Mutations in a nanobody designed against UPF0102 protein KC871_01170

The target was the bacterial UPF0102 protein KC871_01170, with the sequence: MNTTQVGRQAEQAAVQWLLQNGYQIIDQNWQTRWCEIDIITKKANVIFFVEVRYRRNDAWGDGIDSITPRKLQQMQFAAELWLTQAKWSHDASLCAMAVAGQPPVVSAFIEL

The starting nanobody (VHH), numbered sequentially along the chain like the target, was: QVKLQQSGGGLVQPGGSLRLSCAASESIFTNSMVGWYRQAPGNQRELVATILSTGEAVYADSVKGRFTISRDNAKNTVYLQMNNLEPGDTAVYYCNLKRLLRTARFRAYWGQGTQVTVSS

The predicted pose of the binder on its target:
């Protein structure tokens, strides 16, 4: 299974978890020339910007603990652009979701 | 908590200029995006211009080249300089602040609104 296929499976697992936990999917893989957001989702009138991190096994891959200050700034910038374009008037949150294994399973969802 | 006090606006002829101000009750220069929206009667509120937390300004296509957004961090104030005004710019203009809190939440705040009327 190549990297692109694994990434899609991890994101599919993330979306399913969100749906099962009462979130509404607003958009996936939102992109501009400057930035991207993996999943944009909504619950209780709050927008959640979700960064999906996948590990192939417990010894390898990107996890939530690897979100650097620089990555957080990039996530903030992307969120601000989306909020501006969508004219969202309520609260929003920056989040990360950890997905691991084969088949991919969500192991954590946290507000950053 | 954060209060936004707007000033400026009024009646102007087409081709004229106005400057809007929005003063915040506390420092807003970091981790915040601040800008202006407008709403004409019967229309949805629309983006005019905003300054992102990076300092980058974003403008609606309809106002590019005519409007300039700026901020004075020492005065906790954001400005909208509006030049070459057209009747289509007639609206109530609202200052908007979205602040990223330490909990990674964006909290939105709005000013009270300022009427701008462009008529021949």
């Amino acid at each position: 299974m190549n990297t692109t296929q694994v990434g899609r499976q991890a994101e599919q697992a993330a979306v399913q978890w969100l749906l099962q936990n009462g979130y509404q999917i607003i958009d996936q893989n939102w992109q501009t020339r400057w930035c991207e957001i993996d999943i944009i989702t909504k619950k209780a009138n709050v927008i959640f910007f979700v960064e999906v991190r996948y590990r192939r096994n417990d010894a390898w891959g990107d996890g939530i603990d690897s979100i650097t200050p620089r990555k957080l700034q990039q996530m903030q910038f992307a969120a601000e652009l989306w909020l501006t374009q969508a004219k969202w008037s309520h609260d929003a949150s920056l989040c990360a979701m950890a997905v691991a294994g084969q088949p991919p399973v969500v192991s954590a969802f946290i507000e950053l | 908590q954060v209060k936004l006090q707007q000033s400026g606006g009024g009646l102007v002829q087409p081709g004229g200029s106005l400057r809007l101000s929005c003063a915040a009750s506390e420092s807003i220069f970091t981790n915040s995006m601040v800008g202006w929206y407008r709403q004409a009667p019967g229309n949805q509120r629309e983006l005019v211009a905003t300054i992102l937390s990076t300092g980058e300004a974003v403008y609606a296509d309809s106002v590019k080249g005519r409007f300039t957004i700026s901020r004075d961090n020492a005065k906790n104030t954001v400005y909208l300089q509006m030049n070459n005004l057209e009747p289509g710019d007639t609206a109530v203009y609202y200052c908007n602040l979205k602040r990223l809190l330490r909990t990674a939440r964006f909290r939105a705040y709005w000013g009270q609104g300022t009427q701008v009327t462009v008529s021949s």

All structures and binding effects described here were computed, and none was measured.

Round 1 assessed the binder variant with phenylalanine 106 to tyrosine and alanine 108 to serine, both in CDR3; it was predicted to bind less strongly than the starting design, which remained the current lead. Tyr106 added a hydrogen bond to the target's Glu80 but lost the phenylalanine's contact with Ala79. Ser108 bonded to the backbone of target Ser89, which alanine had only grazed. The new bonds brought no net benefit, and neither mutation could be blamed individually.

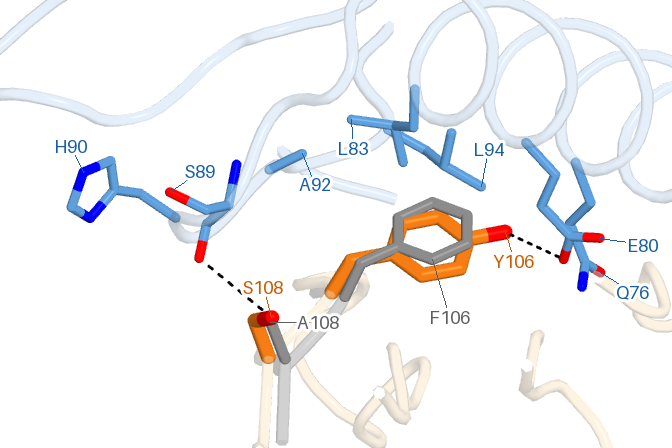
Phenylalanine 106 to tyrosine and alanine 108 to serine near target Glu80, Leu83 and Ser89, with old side chains gray, new ones orange and target residues blue. Here and below, any dashes link polar atoms that lie close in one sampled model; only those that persist from model to model count as bonds in the text.

In round 2, the binder took on leucine 52 to serine and serine 53 to histidine in CDR2, and its predicted engagement was impaired. Leu52 had rested against Phe77, Glu80 and Leu81 of the target helix, whereas serine hardly reached Glu80. His53 kept hydrogen bonds to Glu80 but only leaned on Gln76, to which serine had bonded. New bonds elsewhere apparently did not compensate.

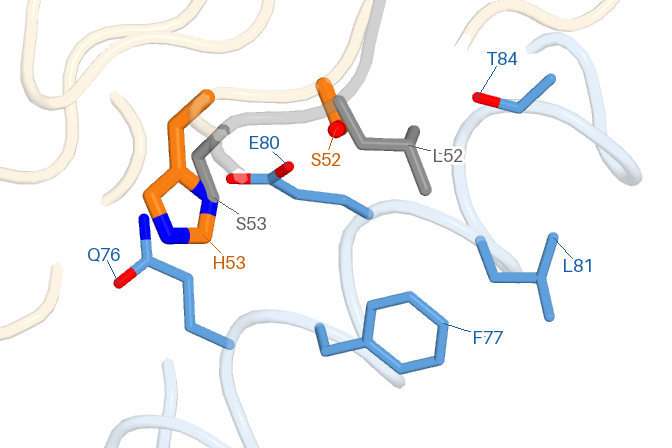
Leucine 52 to serine and serine 53 to histidine beside target Gln76, Phe77, Glu80 and Leu81.

In round 3, changing leucine 100 to glutamine in CDR3 lowered the predicted affinity. Nonpolar contact with the target's Gln76 gave way to a hydrogen bond with the same residue. Such a bond must compete with water and may have been worth less than the packing it replaced.

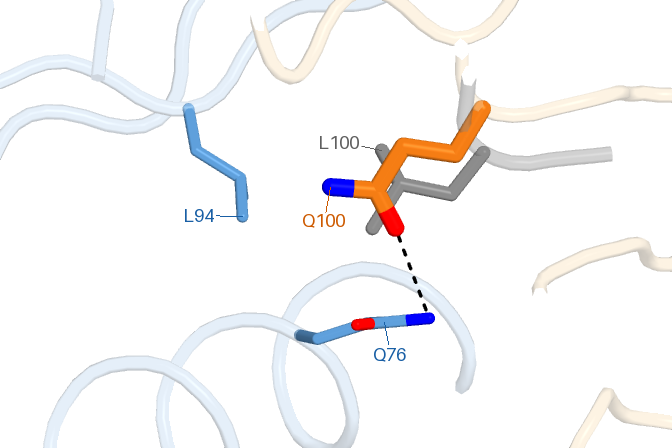
Leucine 100 to glutamine with target Gln76 and Leu94.

For threonine 103 to asparagine in CDR3, round 4 found predicted binding about steady, and the current lead was kept. Both side chains only brushed the target's Glu111 and Leu112. Framework Leu47 lost contact with target Thr84, at no evident cost.

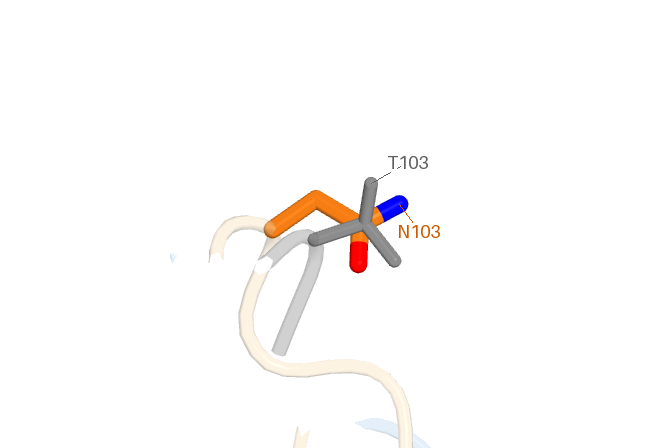
Threonine 103 to asparagine, with no target residue close enough to be drawn.

Round 5's mutation, threonine 103 to serine, was predicted to be roughly neutral and was not retained. Serine stayed just as peripheral to target Glu111 and Leu112, suggesting that the threonine's methyl group contributed little.

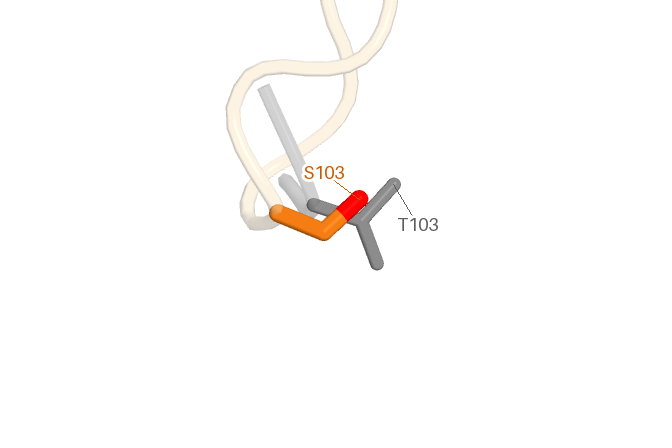
Threonine 103 to serine, with no target residue near enough to appear.

Round 6 assessed methionine 33 to leucine in CDR1 together with lysine 98 to leucine and phenylalanine 106 to tyrosine in CDR3; the variant was predicted to bind more strongly and became the current lead. Leu33 kept the methionine's contact with target Glu80 and also reached Leu83. Leu98 lay against target Ser89, whereas lysine had touched Leu83. Tyr106 left target Ala79 and Leu83 but hydrogen-bonded to Glu80 and preserved the backbone pairing with Ala92. Replacing a charge near Leu83 with hydrocarbon may have helped, although no mutation was isolated.

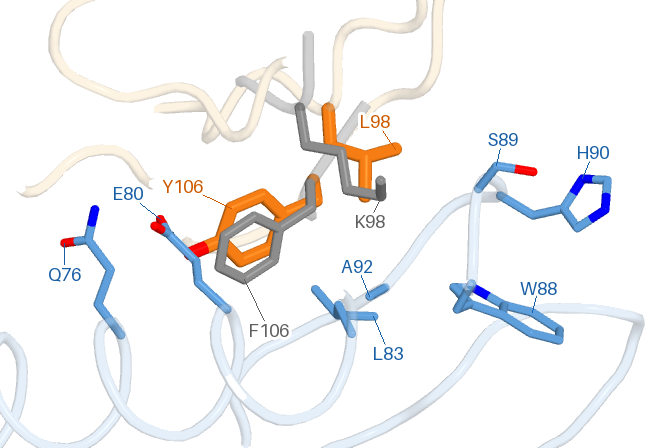
Lysine 98 to leucine and phenylalanine 106 to tyrosine among target Glu80, Leu83, Ser89 and Ala92.

When the binder took on alanine 108 to serine alone in round 7, its modelled engagement weakened. Serine retained the alanine's contact with target His90 and its backbone bond to Asp91, and added a bond to the Ser89 backbone. The contacts did not explain the loss, though stripping water from a hydroxyl may have cost more than the bond returned. The same mutation could have contributed to the result of round 1.

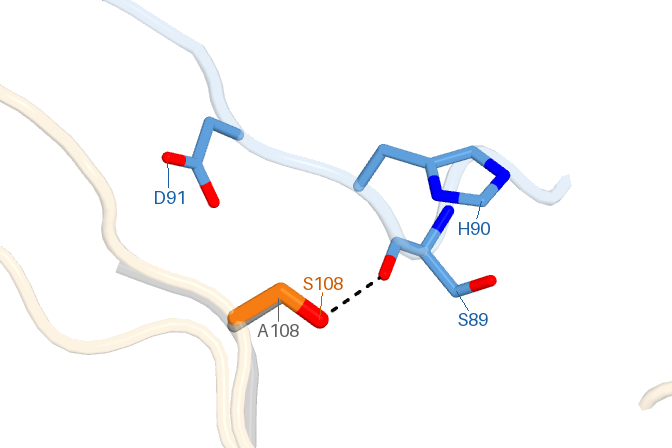
Alanine 108 to serine against target Ser89, His90 and Asp91.

In round 8, combining serine 53 to arginine, glutamate 56 to aspartate and leucine 98 to valine sharply lowered the predicted affinity. The variant could not be placed reliably on the target, so its contacts were unknown. In the current lead, Ser53 bonded to target Gln76 and Glu80, Leu98 touched Ser89, and Glu56 in CDR2 had no stable partner. A bulky arginine or a shortened, branched valine could each have disturbed the fit.

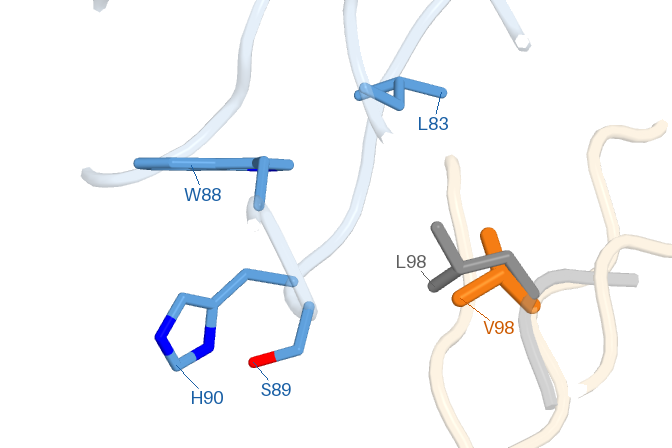
Leucine 98 to valine, with the variant laid onto the earlier design's pose near target Leu83, Trp88, Ser89 and His90.

For leucine 52 to histidine with glutamate 56 to glutamine, round 9 found predicted binding greatly worsened. His52 kept contact with target Glu80 but gave up Phe77, while Gln56 only skimmed Leu81. The binder's neighboring Ser53 also lost its hydrogen bonds to Glu80. As in round 2, a polar residue at position 52 accompanied a loss, suggesting that leucine both covered Phe77 and helped seat the loop.

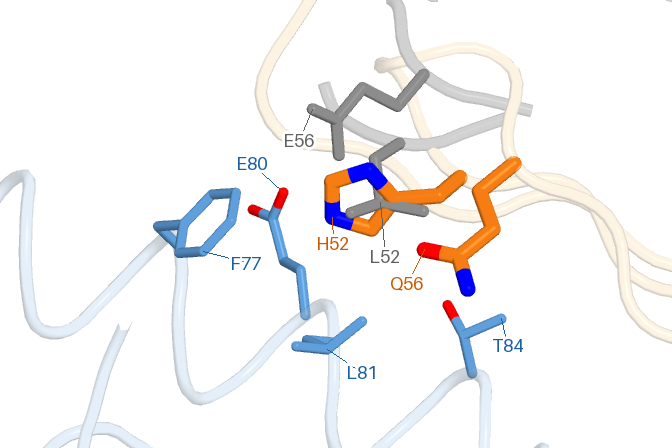
Leucine 52 to histidine and glutamate 56 to glutamine near target Phe77, Glu80 and Leu81.

Round 10's mutation, tyrosine 106 to methionine, was predicted to be highly detrimental. Methionine still paired with the backbone of target Ala92 and touched Ala92 and Leu94, but both the packing and the hydrogen bond with Glu80 disappeared. Binder Leu98 also left target Ser89. A rigid aromatic ring seemed necessary to span the target's helix and strand.

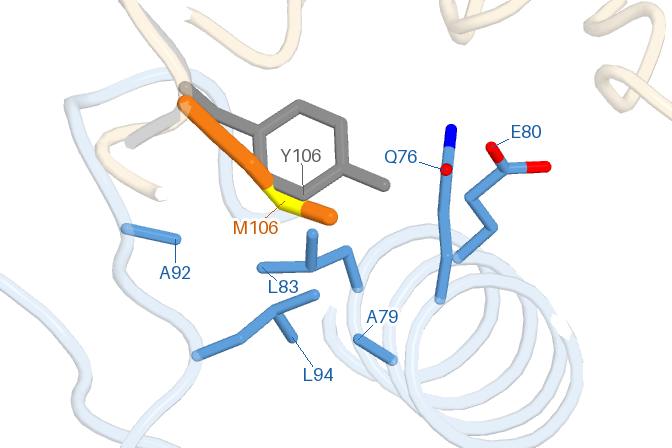
Tyrosine 106 to methionine among target Glu80, Leu83, Ala92 and Leu94.

Round 11 assessed threonine 50 to aspartate in CDR2; the variant was predicted to bind about as strongly as the current lead, which stayed in place. Aspartate maintained contact with target Thr84 and added a hydrogen bond to it. The cost of partly burying a charge may have cancelled that gain.

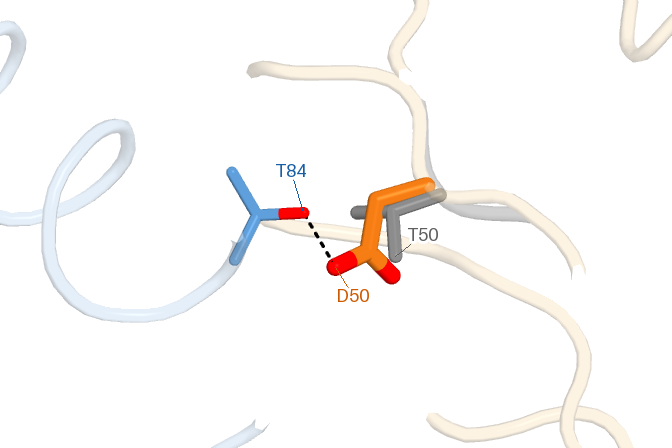
Threonine 50 to aspartate beside target Thr84.

With threonine 103 to leucine and tyrosine 106 to phenylalanine in round 12, the binder's engagement was predicted to be impaired. Leu103 remained marginal, just reaching target Leu112. Phe106 recovered contacts with target Ala79 and Leu83 but could not hydrogen-bond to Glu80. Since position 103 had tolerated other changes, the missing hydroxyl was the likelier cause, although leucine was never tested there alone.

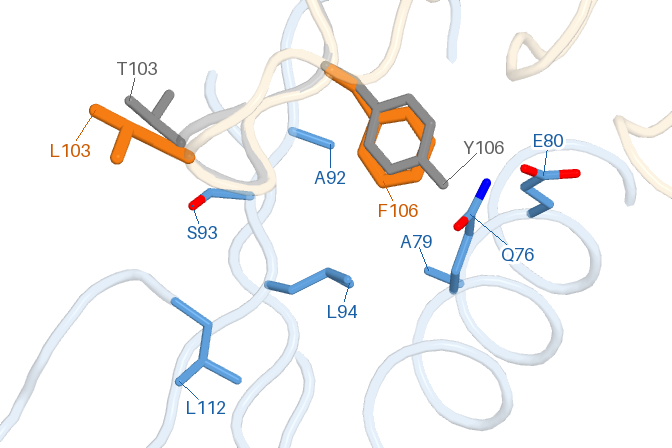
Threonine 103 to leucine and tyrosine 106 to phenylalanine near target Ala79, Glu80, Leu94 and Leu112.

In round 13, changing asparagine 31 to histidine in CDR1 reduced the predicted affinity. Asparagine had lightly touched target Gln76, and histidine was similarly loose against Gln76 and Glu80. These faint contacts offered no clear explanation.

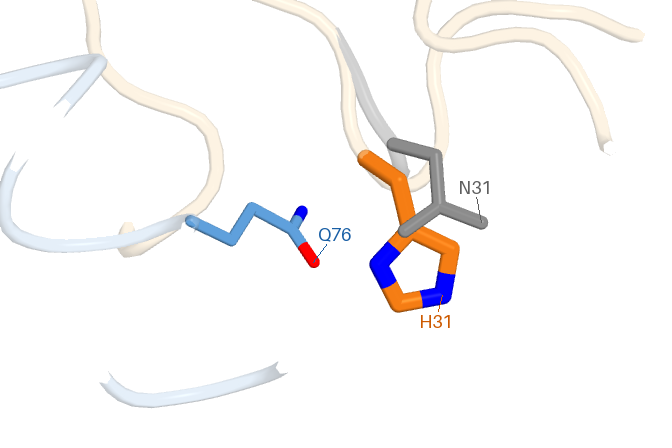
Asparagine 31 to histidine near target Gln76.

For leucine 98 to valine with alanine 108 to serine, round 14 found predicted binding far worse. No trustworthy arrangement of the complex emerged. The original residues had lain against the target loop from Ser89 to Asp91. Ser108 alone had done less harm, and Val98 had also been present in round 8, so suspicion fell on valine, perhaps too short to support this part of the interface.

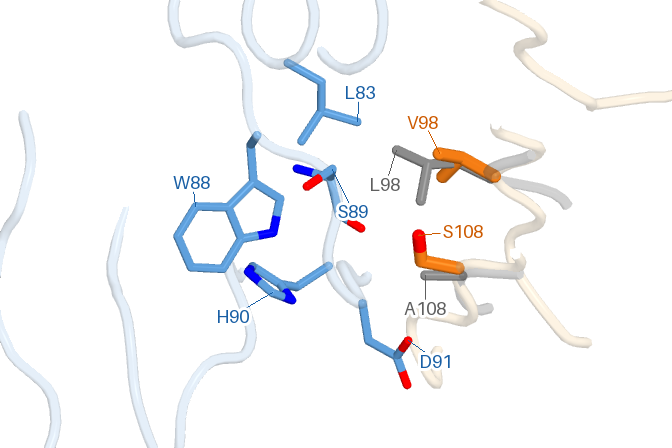
Leucine 98 to valine and alanine 108 to serine, with the variant laid onto the earlier design's pose near target Ser89, His90 and Asp91.

Round 15's mutation, arginine 105 to aspartate in CDR3, was predicted to be strongly detrimental. Arginine had formed a salt bridge with target Glu111, and aspartate put a negative charge close to that same carboxylate. A new hydrogen bond to target Ser93 was apparently poor compensation for turning attraction into repulsion.

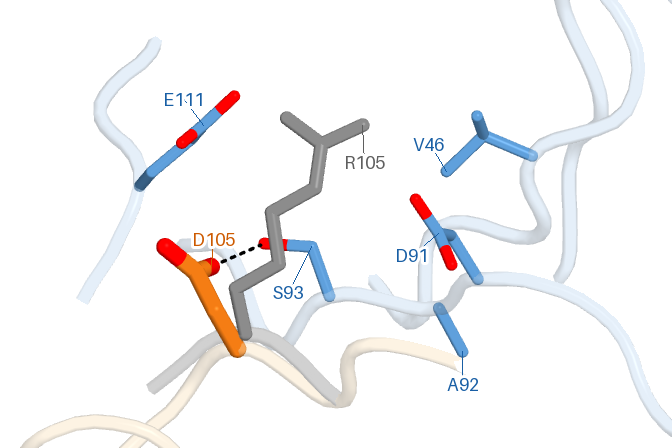
Arginine 105 to aspartate near target Asp91, Ser93 and Glu111.

Round 16 assessed arginine 107 to lysine in CDR3; the variant was predicted to bind more strongly and became the current lead. Both residues formed a salt bridge with target Asp91, so the contacts did not account for the gain. The smaller charged group may simply have fitted this loop more comfortably.

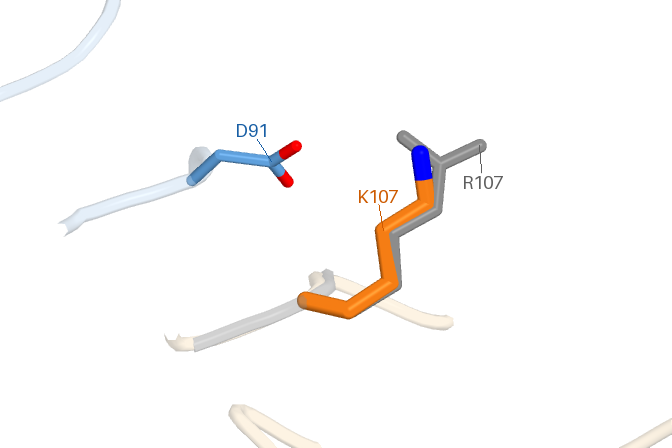
Arginine 107 to lysine facing target Asp91.

In round 17, the binder took on isoleucine 28 to valine, leucine 100 to phenylalanine and alanine 108 to serine, and its predicted engagement was severely impaired. Position 28 in CDR1 made no lasting target contact in either form, but the whole binder shifted. Phe100 lay away from target Gln76, only just reaching Leu112, and Ser108 bonded to Glu80 instead of meeting His90 and Asp91. Binder Leu33, Leu47 and Thr50 lost their contacts with target Leu83, Lys87 and Thr84, respectively. Ser108 was a plausible contributor, but the cause was not isolated.

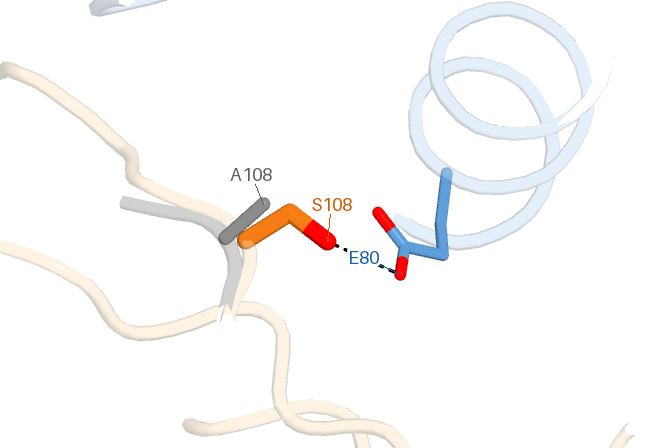
Alanine 108 to serine near target Glu80, with the old binder laid onto the new pose.

In round 18, leucine 100 to phenylalanine alone left the predicted affinity essentially unchanged and was not retained. The ring kept contact with target Gln76 and extended to Leu94, while binder Tyr106 exchanged Leu94 for Leu83. Packing thus seemed redistributed more than increased, and Phe100 by itself did not explain round 17.

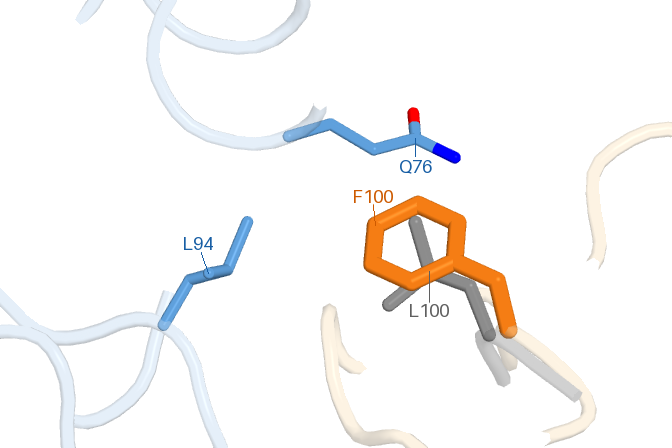
Leucine 100 to phenylalanine between target Gln76 and Leu94.

For glutamate 56 to leucine with leucine 100 to phenylalanine, round 19 found predicted binding improved, and the variant became the current lead. Phe100 and Tyr106 behaved as in round 18. Leu56 settled against target Phe77, which glutamate had scarcely reached. Because Phe100 alone was neutral, the gain pointed to Leu56, alone or in concert with it, probably through better nonpolar cover of the Phe77 ring.

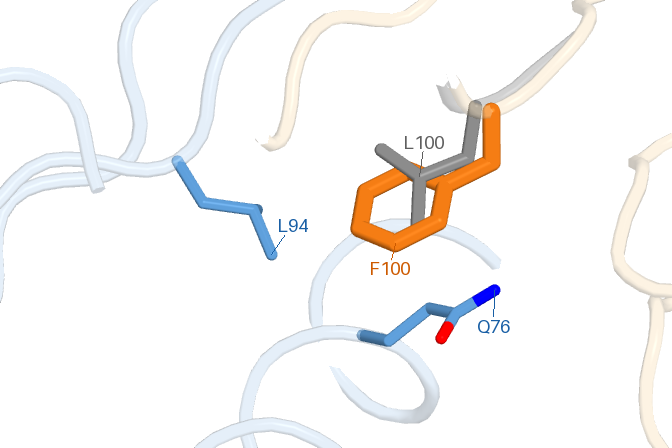
Leucine 100 to phenylalanine, in the variant also carrying leucine 56, with target Gln76 and Leu94.

The round 19 variant was the best overall, with a confidently modelled interface and far stronger predicted binding than the starting design. It carried Leu33, Leu98 and Tyr106 from round 6, Lys107 from round 16, and Leu56 and Phe100 from round 19. Its sequence was: QVKLQQSGGGLVQPGGSLRLSCAASESIFTNSLVGWYRQAPGNQRELVATILSTGLAVYADSVKGRFTISRDNAKNTVYLQMNNLEPGDTAVYYCNLLRFLRTARYKAYWGQGTQVTVSS

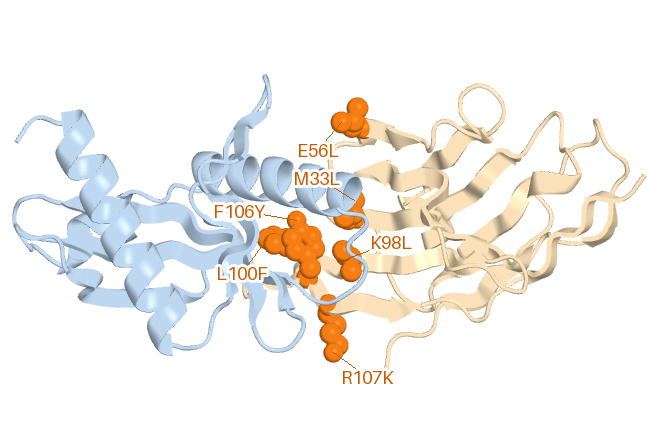
The whole final complex, with the target pale blue, the binder pale orange and side chains that differ from the start as orange spheres.

Taken together, the predictions favored a binder that held both the target helix from Gln76 to Thr84 and the adjacent loop and strands. Along the helix, they favored nonpolar side chains at binder positions 33, 52 and 56, covering target Leu83 and Phe77, and a small Ser53 bonding to Gln76 and Glu80. Position 100 accepted leucine or phenylalanine against target Gln76. Position 106 called for an aromatic ring, probably best as tyrosine bonded to target Glu80, while the backbones of binder residues 104 and 106 paired with target Leu94 and Ala92. Positive charges at 105 and 107 matched target Glu111 and Asp91, with lysine preferred at 107. Positions 50 and 103 tolerated the small polar replacements tried.

The predictions disfavored aspartate at binder position 105, methionine at 106, glutamine at 100, histidine at 31 and serine at 108. Polar residues at 52, bulky ones at 53 and valine at 98 also appeared unfavorable, though only in combinations. An added hydrogen bond was not in itself a sign of better predicted binding, and the favored designs preserved nonpolar packing, backbone pairing and complementary charges together.